A leucine on a helix near the end of our target, an LPS-assembly lipoprotein from Algimonas, offers a greasy handhold right beside a glutamate. Against it we set a helical minibinder of 67 residues. Nothing here has been made or tested at the bench, so every structure and binding effect is a prediction.

Here is the target: MKQLFTATAFALSIPLVGCAGFQPMHGTQSAQTAFSDMSVTVSDGKDEGDREAGYLIRQRLADRISAPEKPTYQLLIEPTAQRIGLGLTSGDFASRYDRLVSAKWTLRKSEDGAIVARGQTQSTATYSADRDPYRLQSTSNEATDRAARELADKLLTEVALELAELPTL

And here is the starting binder: DALSFFNNFDDFIRFIRRRLRASGGKNSPFARKLRRLLRKAEDKKLSPAQRRRLFAILIDIYRIAFQ

Predicted structure:
Amino acid sequence: MKQLFTATAFALSIPLVGCAGFQPMHGTQSAQTAFSDMSVTVSDGKDEGDREAGYLIRQRLADRISAPEKPTYQLLIEPTAQRIGLGLTSGDFASRYDRLVSAKWTLRKSEDGAIVARGQTQSTATYSADRDPYRLQSTSNEATDRAARELADKLLTEVALELAELPTL
Amino acid sequence: DALSFFNNFDDFIRFIRRRLRASGGKNSPFARKLRRLLRKAEDKKLSPAQRRRLFAILIDIYRIAFQ
Repeated sequence: MKQLFTATAFALSIPLVGCAGFQPMHGTQSAQTAFSDMSVTVSDGKDEGDREAGYLIRQRLADRISAPEKPTYQLLIEPTAQRIGLGLTSGDFASRYDRLVSAKWTLRKSEDGAIVARGQTQSTATYSADRDPYRLQSTSNEATDRAARELADKLLTEVALELAELPTL
Repeated sequence: DALSFFNNFDDFIRFIRRRLRASGGKNSPFARKLRRLLRKAEDKKLSPAQRRRLFAILIDIYRIAFQ
């Protein structure tokens, strides 16, 4: 029975519909996702670094979720970004830097605005110091992009886990 | 695609559990919550709607965290 249930689980979900049981691996534009009932807003940052992180997070989220018409939940993301020097040398020069991207997030019910979950997520990407200002800026931008993408992904998995804990149905 | 190789829901859950063990999963809040979700997804009392919702959540976590 468990083997038949397991095989039937894929078949029961989508019994002989031409697109197999579900379509998450083909880019999944037609498949329901955990986030199909949630709107996402990324707040504007106060300084240029925070706004850059916010932009990159929005780009990554747009790759992963679609905006629903009438969401049950609203997710607000408030990003920050900073640089941290690592491995100081005897001249007080950093040999490497961390790009730290952080975000507070709040999940609310649309119905009444009640907070149903909140958290804080952070991600870092390390890059090498460089005496050439153009190479330093290039590696810093790449590190910011990596940190923001990782943060967006990590944040979404944390939110998905919180959605699973909610008393629905 | 890894999801296209699974024959059933139980195989998918076992695959996620194996990946979680390989990643050192006992030592993080993420791993603890994910294990709780996996246990919830195995509950025989789930309604079809609850089961579809939890399965959708698990697929999204897999695509984000384990690919």

That leucine is the target's L161. The binder's second helix meets it and the acidic E162 and E165, while the third runs past target A164, A160, L156 and A34. Swaps are always in the binder, and each mutant is built on the baseline, our best design so far.

We begin with D1S and N8S, at loop positions with no steady contact, and K33R, where the second-helix lysine lies against target L161 and pairs with E162. This mutant is likely to bind about as avidly as the baseline, which stays. Arginine adds a salt bridge to E165, but the pose shifts and binder L34 loses L161, so the changes may cancel.

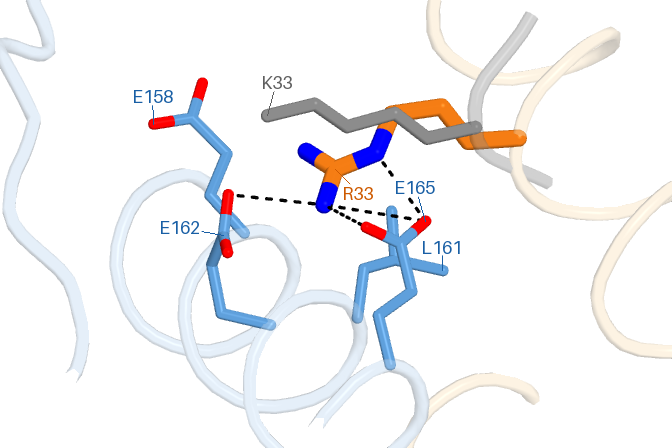
K33R near target L161, E162 and E165, with the old side chain gray, the new one orange and target residues blue. Throughout, dashed lines are the polar contacts of just the one model drawn; the description keeps to bonds found in a majority of the models.

Next come F6Y, in a loop away from the interface, and I57M and I64Y, in the third helix. I57 rests on target A34, A160 and A164, and I64 on D153, L156 and T157. Swapping these in is predicted to leave a far weaker binder. No reliable pose emerges, though I suspect the longer or bulkier side chains crowd the interface.

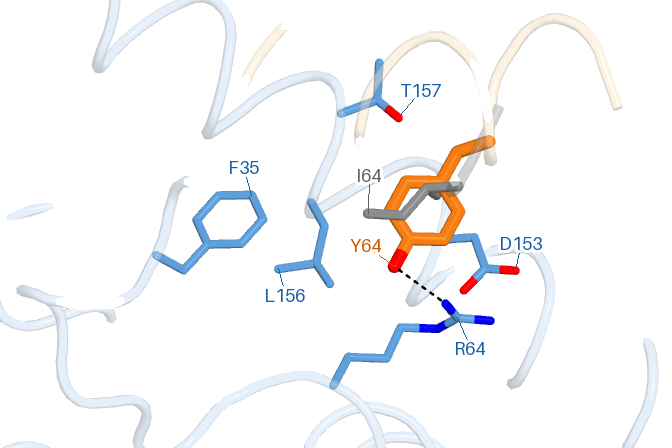
I64Y near target F35, R64, D153, L156 and T157.

Now take I57V, at that same cluster of target alanines, with N8Y and R63Q, whose original residues make no lasting contact. The mutant is modelled as less sticky, and its placement is uncertain. Valine may underfill a space that isoleucine fits, but the other swaps could be responsible.

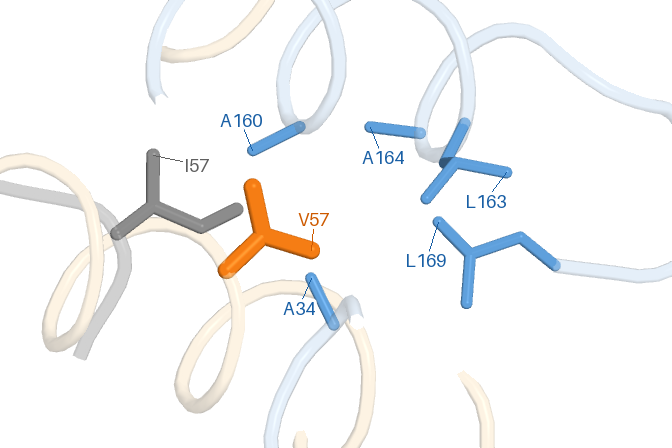
I57V near target A34, A160, L163 and A164.

A49L, R51I and A56S all lie in the third helix, where only A56 even grazes the target, at Q32 and T33. Predicted affinity goes down. With no trustworthy pose and so little contact to lose, the interface offers no explanation.

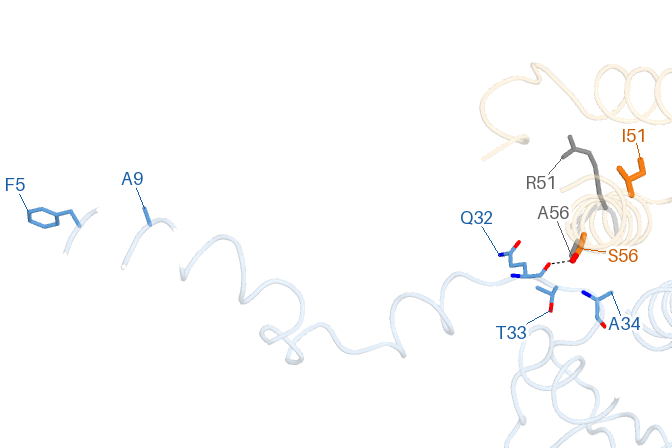
A56S and R51I, with target F5, A9, Q32, T33 and A34.

D10N removes a negative charge from the first helix, at a position without steady target contact. This mutant is expected to bind more avidly, and it becomes the baseline. The asparagine makes no steady contact either, although the pose shifts. The swap stands alone and so earns the credit, but its effect is presumably indirect.

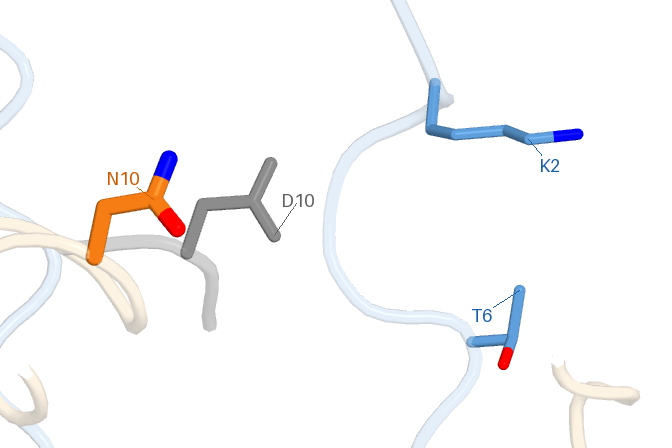
D10N, with target K2 and T6.

On that baseline we try L3S, F55M and I64N. L3 brushes target M25, F55 has no regular partner, and I64 now reaches target F35 and R64 as well as D153, L156 and T157. These swaps should leave a far weaker binder, by prediction, and no dependable pose appears. Asparagine plausibly gives up the nonpolar surface that covers F35 and L156.

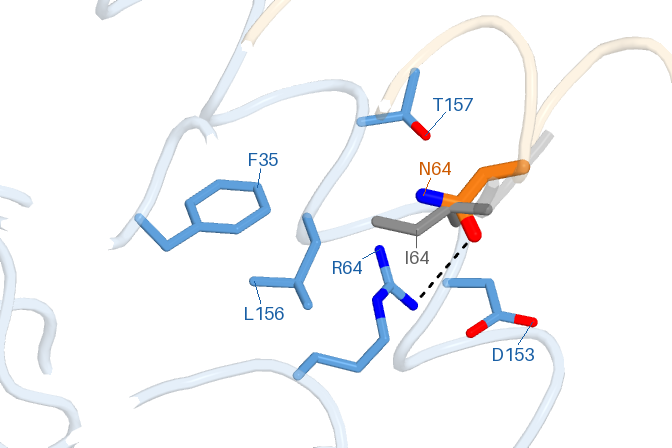
I64N near target F35, R64, D153, L156 and T157.

D1S returns, with I59A and I61V in the third helix. The loop aspartate is free, while I59 leans on target M25, and I61 on A160 and L161. The computed result is a much less sticky binder with no settled position. Both helix swaps trim hydrophobic side chains, which may leave gaps against the target.

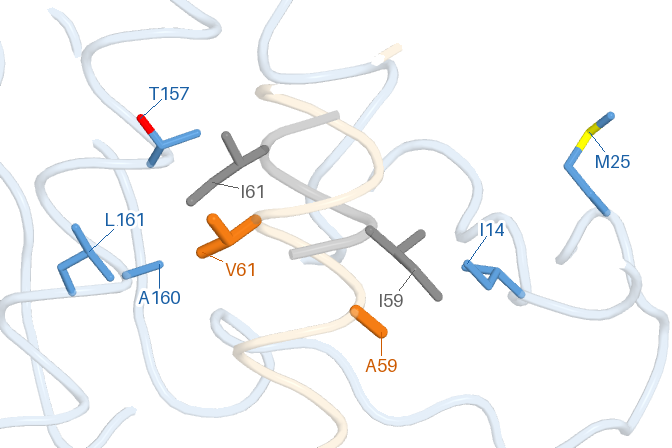
I61V and I59A near target M25, T157, A160 and L161.

Consider L3Q, R36N and I64Q. L3 skims target M25, R36 forms a salt bridge with E165, and I64 fills its patch by F35 and L156. Predicted affinity falls sharply, and the pose is unresolved. Losing a charge pair could do that, as could putting an amide against the greasy patch.

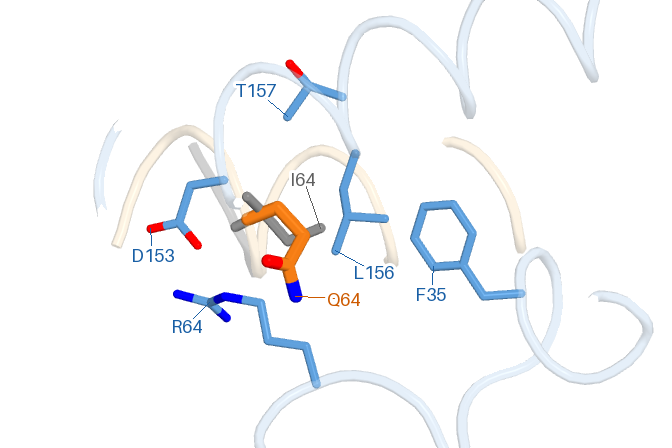
I64Q near target F35, R64, D153, L156 and T157.

Then we have D60A, R63E and I64L. D60 hydrogen-bonds to the backbone of target A34 and touches F35, R63 grazes Q29 and R64, and I64 sits as before. This mutant is likely to bind about as well as the baseline, so we leave it aside. In a shifted pose, alanine makes only glancing contact, glutamate bonds to the backbone of target G27, and leucine keeps target R64, D153 and L156. Binder R53 and I61 gain contacts too, perhaps offsetting the losses.

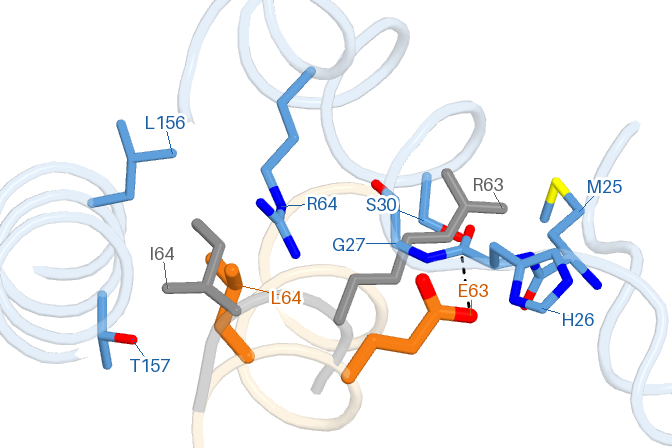
I64L and R63E near target G27, R64, L156 and T157.

K33R comes back with K44P and R53F. K33 meets target L161 and E162, K44 is a loop residue off the interface, and R53 bonds to the backbone of L163 and touches L169. Swapping these in gives a predicted stronger binder, our new baseline. The pose moves, R33 adds E165, F53 settles against L163, and binder L34 lets go of L161. An aromatic ring suits a leucine neighbour, and proline may stiffen the loop, but we cannot divide the credit.

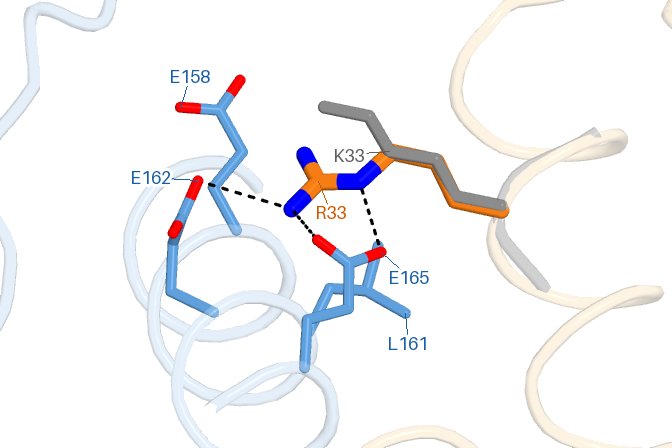
K33R near target E158, L161, E162 and E165.

Our next mutant carries L38I, Q50R and R63E. L38 has no steady target partner, Q50 lies against the terminal L169, and R63 brushes target T33 and R64. It is modelled as less sticky. As the pose shifts, R50 only skims L166 and T168, E63 grazes target R64, and I38 stays clear. The lost hold on L169 may be the cost.

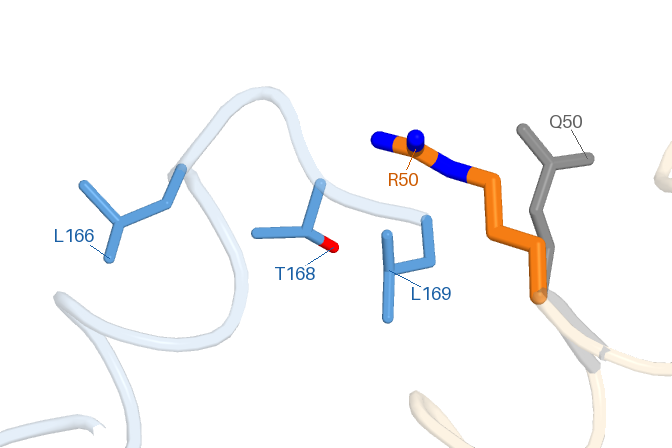
Q50R near target L166, T168 and L169.

K40E reverses the charge of a second-helix lysine that hydrogen-bonds to the backbone of target A164. Predicted affinity drops steeply, with no convincing pose. Here the single swap is responsible. Glutamate cannot donate that bond to a carbonyl, and nearby target E165 probably repels it.

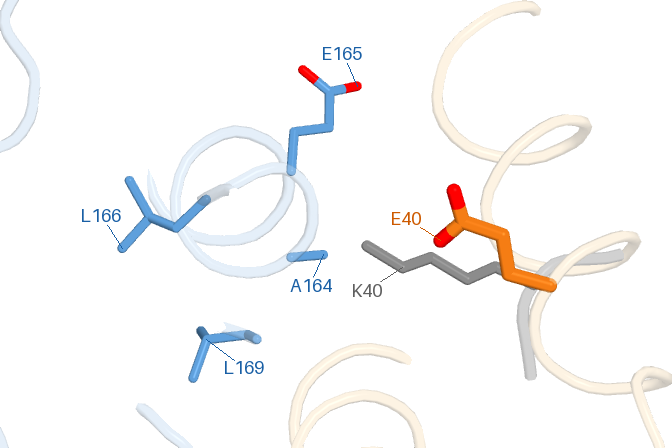
K40E near target A164, E165, L166 and L169.

Now we combine F6T, off the interface, with R33K and R36K. Both arginines pair with target E165, and R33 also meets E162 and L161. This mutant is expected to bind far less avidly. K36 keeps E165, but K33 loses it, and in the shifted pose target T157 trades binder I64 for F30 and I61. Arginine may span the acids better, yet lysine served at 33 earlier, so the change at 36 or a structural role for F6 could matter.

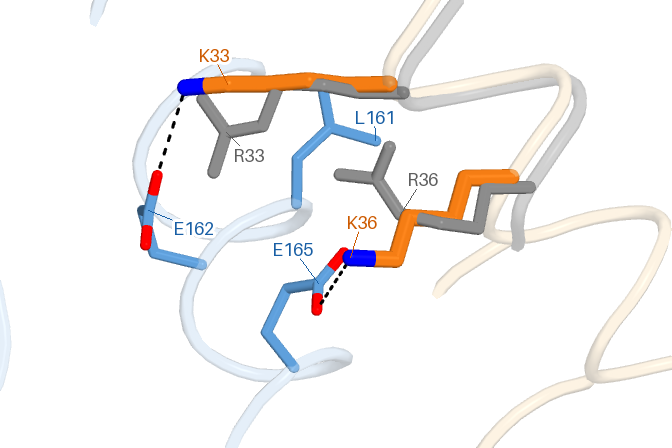
R33K and R36K near target L161, E162 and E165.

We revisit D60A, R63E and I64L on the present baseline. Here D60 hydrogen-bonds to target T33 and the backbone of A34 and F35, R63 grazes T33 and R64, and I64 holds its usual patch. This time the swaps yield a predicted stronger binder, which becomes the baseline. A60 nestles against target A31 and F35, L64 keeps the patch except T157, and E63 has no steady partner. Binder F30 and I61 pick up T157, and A56 gains A34. Perhaps alanine lets the helix reseat; evidently the same swaps can fare differently in a different background.

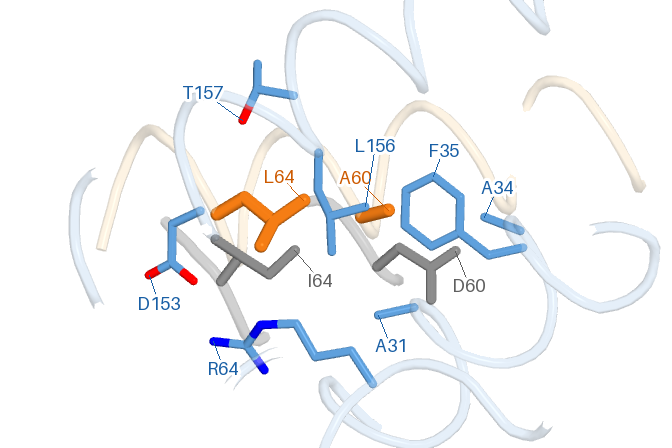
I64L and D60A near target A31, F35, R64, D153 and L156.

I61Y replaces an isoleucine that fits against target T157, A160 and L161. It renders the binder much less sticky in the prediction, with no credible pose. The ring is probably too large for a spot so close to the target helix.

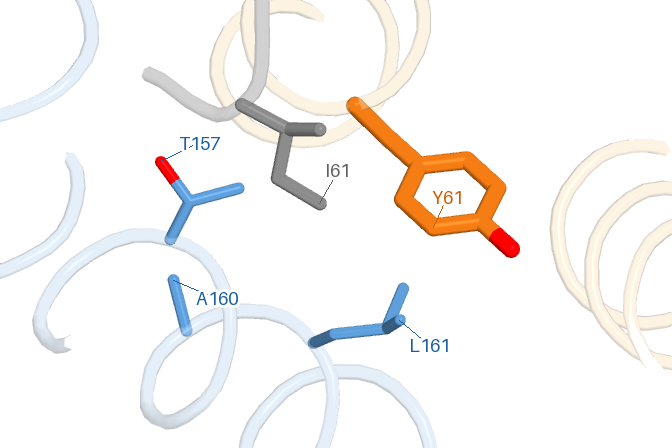
I61Y near target T157, A160 and L161.

Take F9M, R52N and L64K. F9, in the first helix, touches target G21, R52 has no steady contact, and L64 covers target F35, R64, D153 and L156. Predicted affinity is far lower, and the pose cannot be pinned down. Lysine might pair with D153, but it also brings charge beside the target's arginine and nonpolar residues, a possible penalty.

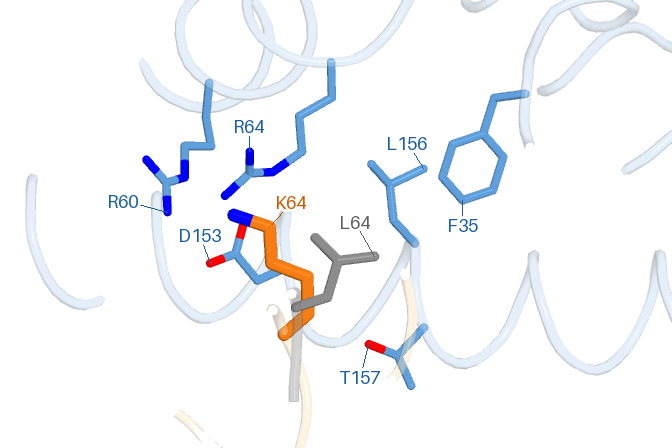
L64K near target F35, R64, D153, L156 and T157.

The best design therefore carries D10N, K33R, K44P, R53F, D60A, R63E and I64L. It is predicted to bind far better than the start, with a confidently modelled interface.

Its sequence is: DALSFFNNFNDFIRFIRRRLRASGGKNSPFARRLRRLLRKAEDPKLSPAQRRFLFAILIAIYELAFQ

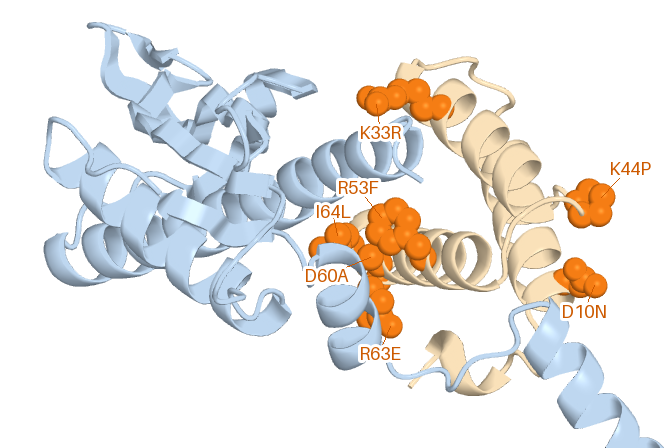
The final complex, with the target pale blue, the binder pale orange and the changed side chains as orange spheres.

So what does this target want? The predictions favor a close-fitting hydrophobic face, with isoleucine at binder 57 and 61 against target A160, L161 and A164, and leucine or isoleucine at 64 against F35 and L156. Binder F30, L37, L54 and I59 extend that face. Along the acidic edge they favor positive side chains: arginines at 33 and 36 for target E162 and E165, and lysine at 40 for the A164 backbone.

The best design also keeps Q50 by target L169, with phenylalanine at 53 and alanine at 60, though none of these was tested alone. Asparagine beats aspartate at 10 without steadily touching the target. The clearest things to avoid are an acid at 40 and a bulky ring at 61. With less certainty, since those swaps came in groups, the predictions also argue against polar or charged side chains at 64 and against trimming the third helix's isoleucines.